Biochemist: The target is the toxin CcdB: MAQYKVYRNRRPSRGEIPFLLDVQSNLVTTSSRIVVPLVRRSGYEMLYSRLNLELTVDGAAVVASFSDLAALDERELNEVVADLSDRRDEILAAVDFLFTGH

The starting nanobody, numbered sequentially rather than by an antibody scheme, is: EVQLVESGGGVVQPGRSLRLSCAASGFSITFYNMHWVRQAPGKGLEWIGNIFQNGRTLYNPSLKSLVTISRDDSTNTLYLQMNSLRAEDTAIYYCARGDPWVRSNIELLDSWGKGTLVTVSS

Modelled complex:
């Protein structure tokens, strides 16, 4: 469980949301993690929003949909498939925009 | 073990109100979208509505004026309030669990209760 790690989504939504991006600070310890769903790019017709970040994960084209963030039980985040720490500035910019409008 | 147990069903007169309960164990309902679904005799499953993690609700448009979904996080319990009951509301009522991004697609619900029977009869 770590910020910027990408996990495989094992939930029934996995057909459209193959992956989950952990955006919660490693300094904030709770029983949950705040994740952003990585939605298959084919499920998105518009990418104009500052709340949508295009990514490639495990060979799949996906969009991080920051407006759809959710809290998950940390025990359900197990299989790490990628690390997006090299994209932290873009991820944090989307988080900042979501909460502050800036 | 994930379990969902519905209660509060029974025989009720038309025009009356009824509240169903769904006790959840093995997981916290605060991490899921929780749903109510019903099945009238000889009919298919009909999605009633859900409650999202943030407390917002979404209802089947045909039932929106008749039902209210709520939850009590401290007791891990989901509720369905039904008003102005009619004979066509006779059904087995199920609660079910969906991940945070599941809406009305009942095929994506991953855990179901056994159901509680509501009979609306004069």
């Amino acid at each position: 469980m770590a910020q910027y790690k990408v996990y495989r989504n094992r939930r029934p939504s996995r057909g459209e949301i193959p992956f989950l991006l952990d955006v919660q600070s490693n300094l904030v310890t709770t029983s949950s993690r705040i994740v952003v769903p990585l939605v298959r790019r084919s499920g998105y017709e518009m990418l104009y929003s500052r709340l949508n970040l295009e990514l490639t994960v495990d060979g799949a084209a996906v969009v991080a949909s920051f407006s759809d963030l959710a809290a998950l039980d940390e025990r359900e985040l197990n299989e790490v498939v990628a690390d997006l720490s090299d994209r932290r500035d873009e991820i944090l910019a989307a988080v900042d925009f979501l909460f502050t409008g800036h | 073990e994930v379990q969902l147990v519905e209660s509060g069903g029974g025989v009720v007169q038309p025009g009356r109100s009824l509240r169903l309960s769904c006790a959840a164990s093995g997981f916290s309902i605060t991490f899921y979208n929780m749903h109510w679904v019903r099945q009238a005799p000889g009919k298919g499953l009909e999605w009633i509505g859900n409650i999202f993690q943030n407390g917002r609700t979404l209802y089947n448009p045909s039932l929106k004026s008749l039902v209210t979904i709520s939850r009590d996080d401290s007791t891990n319990t989901l509720y369905l309030q039904m008003n102005s009951l009619r004979a066509e509301d006779t059904a087995i009522y199920y609660c079910a669990r969906g991940d945070p991004w599941v809406r009305s697609n009942i095929e994506l619900l991953d855990s179901w209760g056994k159901g509680t029977l509501v009979t609306v009869s004069s």

Structural biologist: All structures and outcomes here are computed predictions, so real binding may differ.

Biochemist: Assume the nanobody gets Y to Q at position 32. Is binding predicted to drop?

Structural biologist: Yes, it's predicted to drop, so tyrosine stays. In CDR1, Y32 hydrogen-bonds to the target's E76. Glutamine can also form hydrogen bonds, but this variant has no reliable placement on CcdB, leaving the cause unclear.

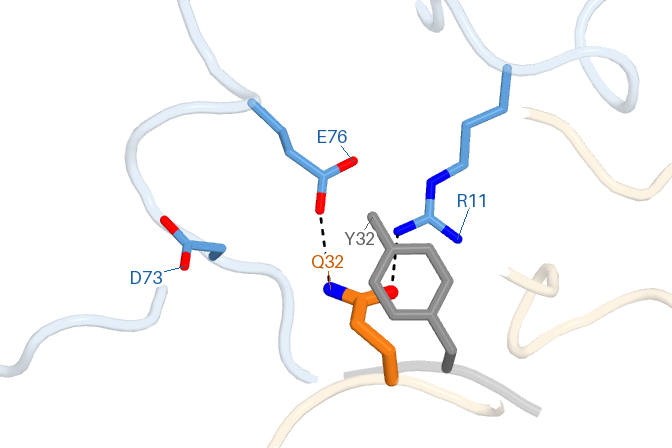
Y to Q at position 32, with the old side chain gray, the new one orange, and target residues R11, D73 and E76 blue. Only one of the repeated predictions is pictured each time, with dashes for its possible hydrogen bonds; the text goes by what most predictions agree on, which may be fewer bonds.

Biochemist: Should L to P at position 108 count as a predicted gain in binding?

Structural biologist: No, as a loss, and it's discarded. L108 in CDR3 rests against the target's P12, and with proline the docking becomes uncertain. Proline may both shorten that nonpolar contact and constrain the loop.

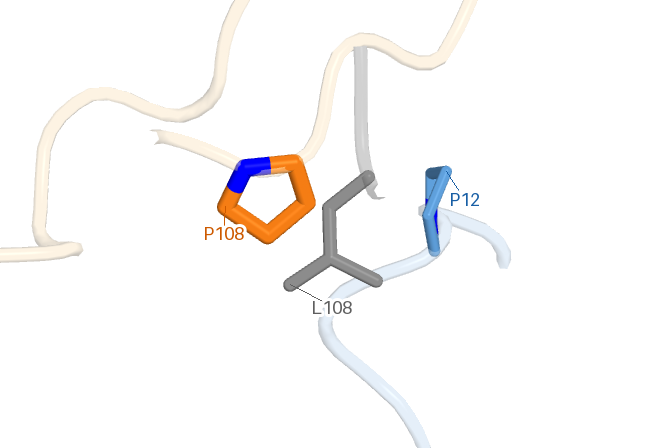
L to P at position 108, with target residue P12.

Biochemist: Does D to G at position 110 hurt or help predicted binding?

Structural biologist: It hurts, so aspartate stays. D110 in CDR3 also lies against the target's P12. Glycine removes the side chain and may loosen the loop, and no dependable binding arrangement emerges.

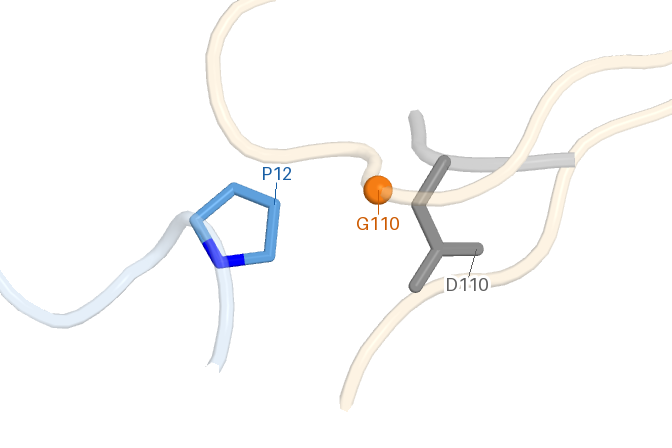
D to G at position 110, with target residue P12.

Biochemist: Suppose L to M at position 108 is introduced. Is binding expected to fall?

Structural biologist: Yes, it's expected to fall, and the starting sequence remains the best design so far. Methionine is hydrophobic too, yet the complex becomes uncertain. Leucine's branched shape may fit the target's P12 better than a flexible chain does.

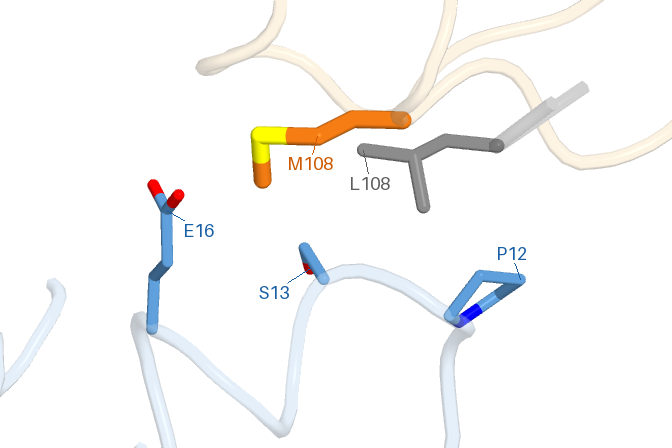
L to M at position 108, with target residues P12, S13 and E16.

Biochemist: Is F to Y at position 31, together with S to R at position 104, a predicted gain?

Structural biologist: Yes, it gains predicted binding, and both substitutions carry forward. F31 in CDR1 lies against the target's S32, A71, L72 and D73. Tyrosine keeps those contacts except A71 and adds a hydrogen bond to the target's S31. Position 104 in CDR3 has no consistent target contact before or after. A ring bearing a hydroxyl plausibly suits this partly polar patch, but neither substitution is tested alone.

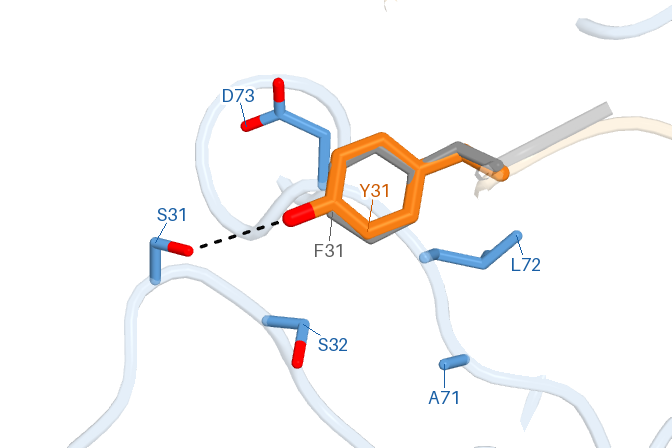
F to Y at position 31, with target residues S31, S32, A71, L72 and D73.

Biochemist: Say whether Y to N at position 32 hurts or helps that design.

Structural biologist: It helps predicted binding and is kept. This CDR1 position trades its hydrogen bond to the target's E76 for one to R11. The nanobody's D110 gains a salt bridge with that arginine, and its Y31 picks up the target's A71. Against that, the nanobody's R97 now sits near R11's like charge, and its W101 loses a contact with the target's L72. Since glutamine fares worse, albeit in the starting design, asparagine's shorter reach may be what suits R11.

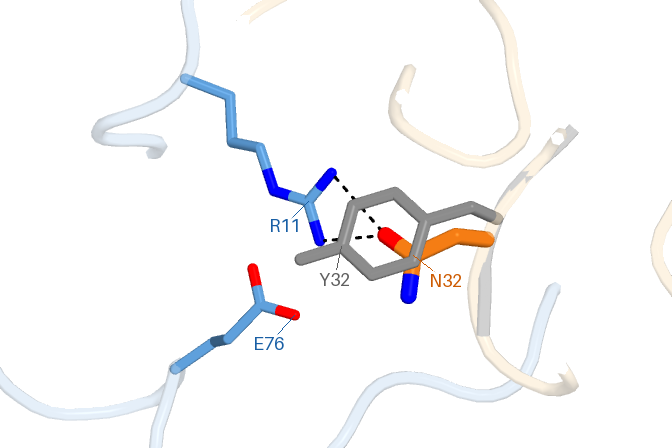
Y to N at position 32, with target residues R11 and E76.

Biochemist: Assume W to K at position 101. Does predicted binding drop?

Structural biologist: Yes, sharply, so tryptophan stays. W101 in CDR3 nestles among the target's I17, L20, V35, P37 and A70 and hydrogen-bonds to the backbone of its D68. The lysine variant cannot be placed with confidence, probably because a slender, charged side chain is a poor replacement for a broad ring in that hydrophobic patch.

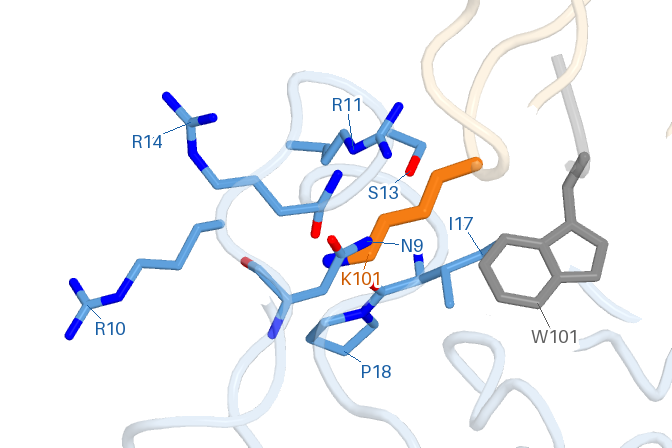
W to K at position 101, laid onto the earlier design's pose, with target residues including R11, R14, I17 and P18.

Biochemist: Should D to G at position 99 be considered a predicted gain?

Structural biologist: No, it's a large predicted loss and is dropped. D99 in CDR3 leans against the target's R11 and hydrogen-bonds to its S13. Glycine has no side chain for either job, which may explain why the docking becomes unreliable.

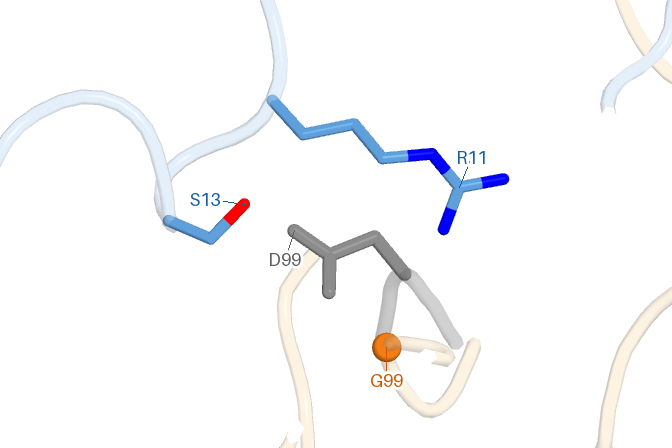
D to G at position 99, with target residues R11 and S13.

Biochemist: And does D to P at position 99 hurt or help?

Structural biologist: It hurts predicted binding badly, so aspartate remains. No convincing complex emerges. Proline's ring cannot hydrogen-bond to the target's S13 or complement the charge of its R11, so the missing polar group may matter in both rounds.

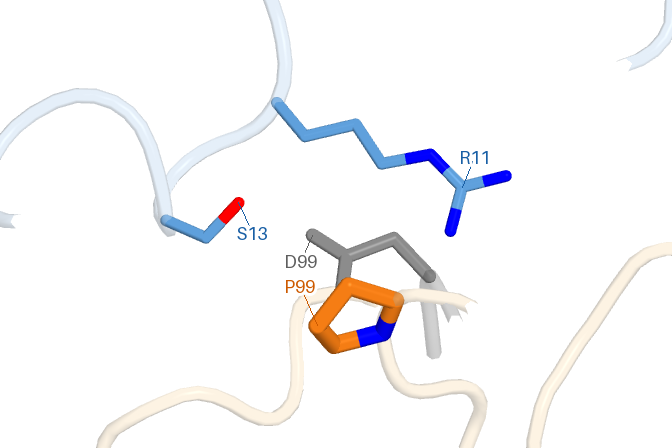
D to P at position 99, with target residues R11 and S13.

Biochemist: Take Y to R at position 31 with G to A at position 98. Is binding predicted to weaken?

Structural biologist: Yes, greatly, and neither is kept. The nanobody's Y31 bonds to the target's S31 and covers its S32 and A71 to D73, while G98 in CDR3 just grazes the target's R11. The variant's placement is uncertain. Arginine gives up the aromatic ring and alanine might crowd the loop, but their effects can't be separated.

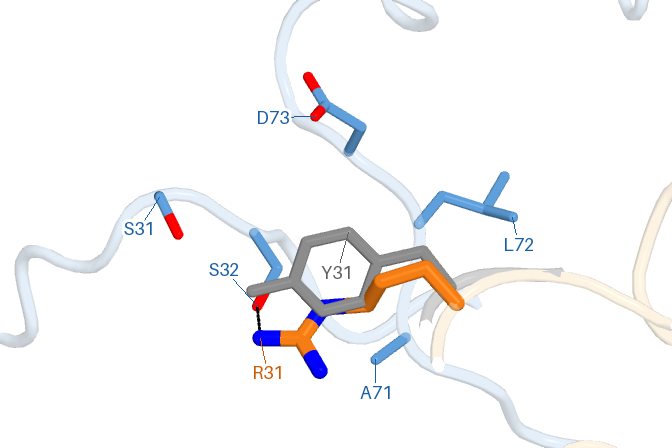
Y to R at position 31, with target residues S31, S32, A71, L72 and D73.

Biochemist: Does L to F at position 108 qualify as a predicted gain?

Structural biologist: No, modelled binding is far weaker, so leucine stays. Its contact with the target's P12 gives way to an ill-defined complex. With proline and methionine also losing, I infer that this spot depends on shape as well as hydrophobicity.

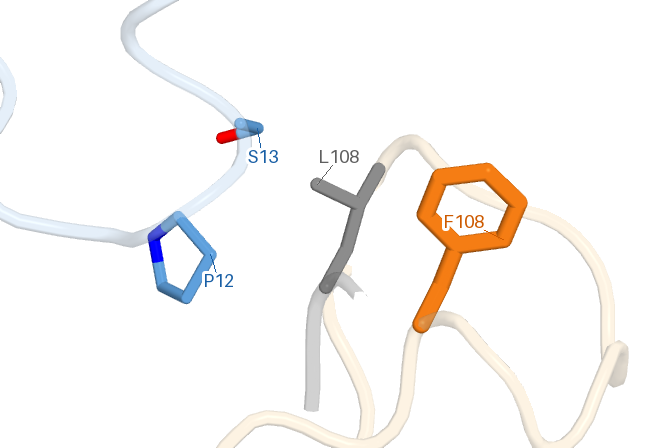
L to F at position 108, with target residues P12 and S13.

Biochemist: Say whether D to E at both positions 99 and 110 hurts or helps.

Structural biologist: The pair severely hurts predicted binding and is set aside. The nanobody's D99 contacts the target's R11 and S13, while its D110 forms the salt bridge with R11 and touches the target's P12. Glutamates preserve the charge, yet yield no trustworthy arrangement. The extra length may spoil the geometry at either position or both.

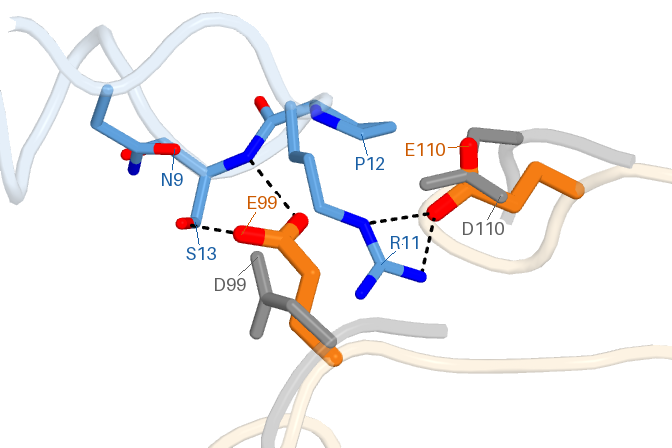
D to E at positions 99 and 110, with target residues N9, R11, P12 and S13.

Biochemist: Assume R to H at position 97 and G to Y at position 98. Is binding expected to drop?

Structural biologist: Yes, steeply, so both are discarded. In CDR3, R97 sits near the target's positive R11, which G98 only brushes. Histidine might ease that repulsion, but the variant finds no clear seat on CcdB. Tyrosine may be too bulky, or R97 may support the loop; this round can't tell us which.

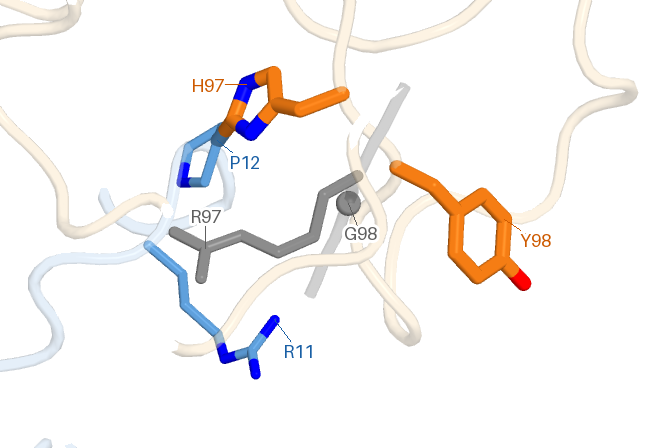
R to H at position 97 and G to Y at position 98, with target residues R11 and P12.

Biochemist: Should N to S at position 33 count as a predicted gain?

Structural biologist: Yes, predicted binding improves, making this the best design so far. Neither residue at this CDR1 position touches the target consistently. Elsewhere, the nanobody's Q53 settles against the target's A71, and the backbone of its G98 gains a hydrogen bond to the target's R11. The benefit looks indirect, perhaps because the smaller serine lets neighbouring loops adjust.

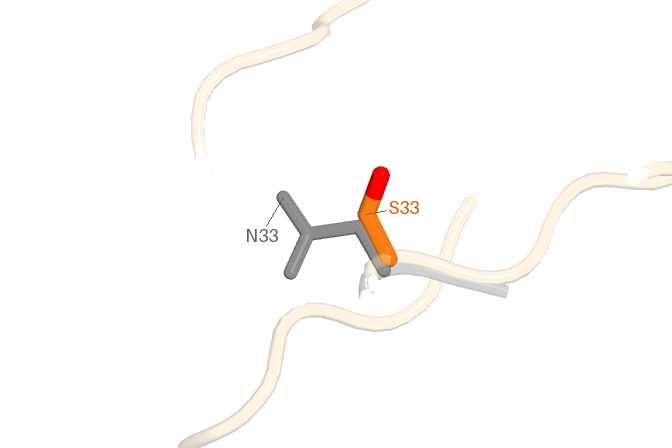
N to S at position 33, with no target residue close enough to be drawn.

Biochemist: Does Q to F at position 53 hurt or help?

Structural biologist: It hurts predicted binding greatly, so glutamine stays. Q53 in CDR2 touches the target's A71 and hydrogen-bonds to its backbone. Phenylalanine instead lies against the target's A70. That nonpolar contact apparently can't make up for losing a polar partner for the strand's backbone.

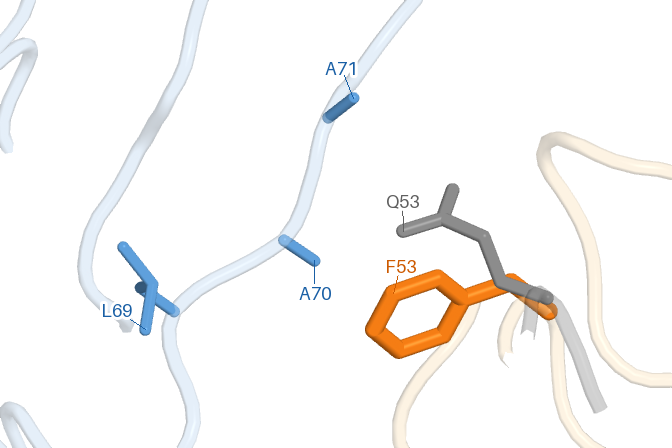
Q to F at position 53, with target residues L69, A70 and A71.

Biochemist: Suppose G to V at position 26 comes with F to Q at position 27. Does predicted binding fall?

Structural biologist: Yes, a long way, and neither carries forward. In CDR1, position 26 skims the target's R75 either way. F27 has no lasting target contact, whereas Q27 hydrogen-bonds to the target's E76. The contacts don't explain the loss, though glycine or phenylalanine may help shape the loop.

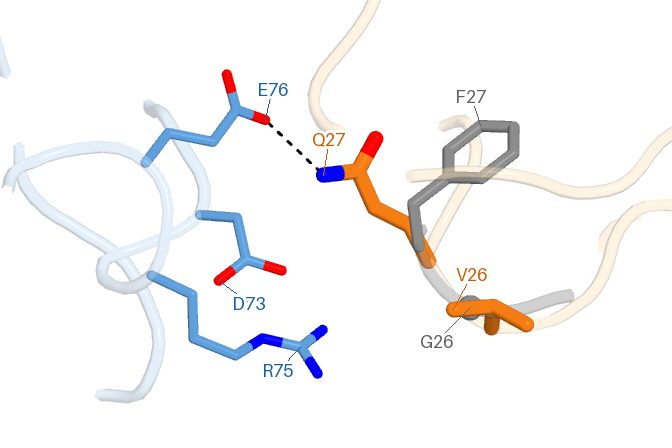
G to V at position 26 and F to Q at position 27, with target residues D73, R75 and E76.

Biochemist: Which design is best overall?

Structural biologist: The one combining F to Y at position 31, Y to N at position 32, N to S at position 33 and S to R at position 104. Its predicted binding is far better than the starting design's, with a confidently modelled interface: EVQLVESGGGVVQPGRSLRLSCAASGFSITYNSMHWVRQAPGKGLEWIGNIFQNGRTLYNPSLKSLVTISRDDSTNTLYLQMNSLRAEDTAIYYCARGDPWVRRNIELLDSWGKGTLVTVSS

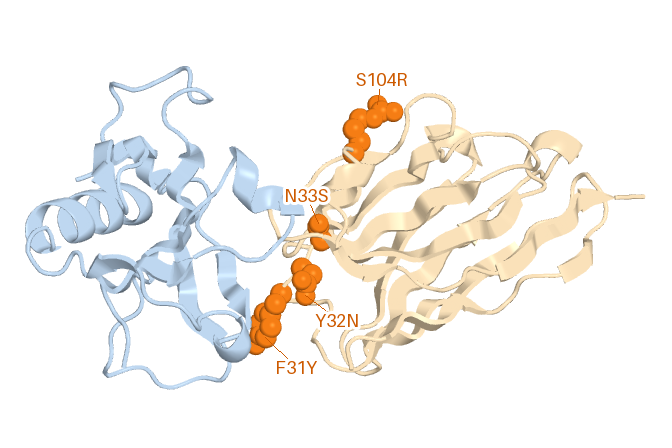
The final complex, with the target pale blue, the nanobody pale orange and the side chains that differ from the start as orange spheres.

Biochemist: So what does CcdB want from a binder?

Structural biologist: The predictions favor a large aromatic, the nanobody's W101, in the hydrophobic patch around the target's I17, L20, V35 and P37, with the nanobody's P100 against the target's A70 and L72. They favor surrounding the target's R11 to S13 loop with short polar and acidic side chains, N32, D99 and D110, plus the G98 backbone and a branched L108. The nanobody's Y31 supplies a ring and a hydrogen bond to the target's S31, and its Q53 a polar partner for the target's A71 backbone. A small serine at nanobody position 33 seems to help indirectly.

On the binder, the predictions disfavor lysine at 101, phenylalanine at 53, removing either aspartate or lengthening both, and swapping L108 even for other hydrophobic residues. The paired substitutions also suggest caution around its G26, F27 and G98, where slight target contact need not mean freedom to change.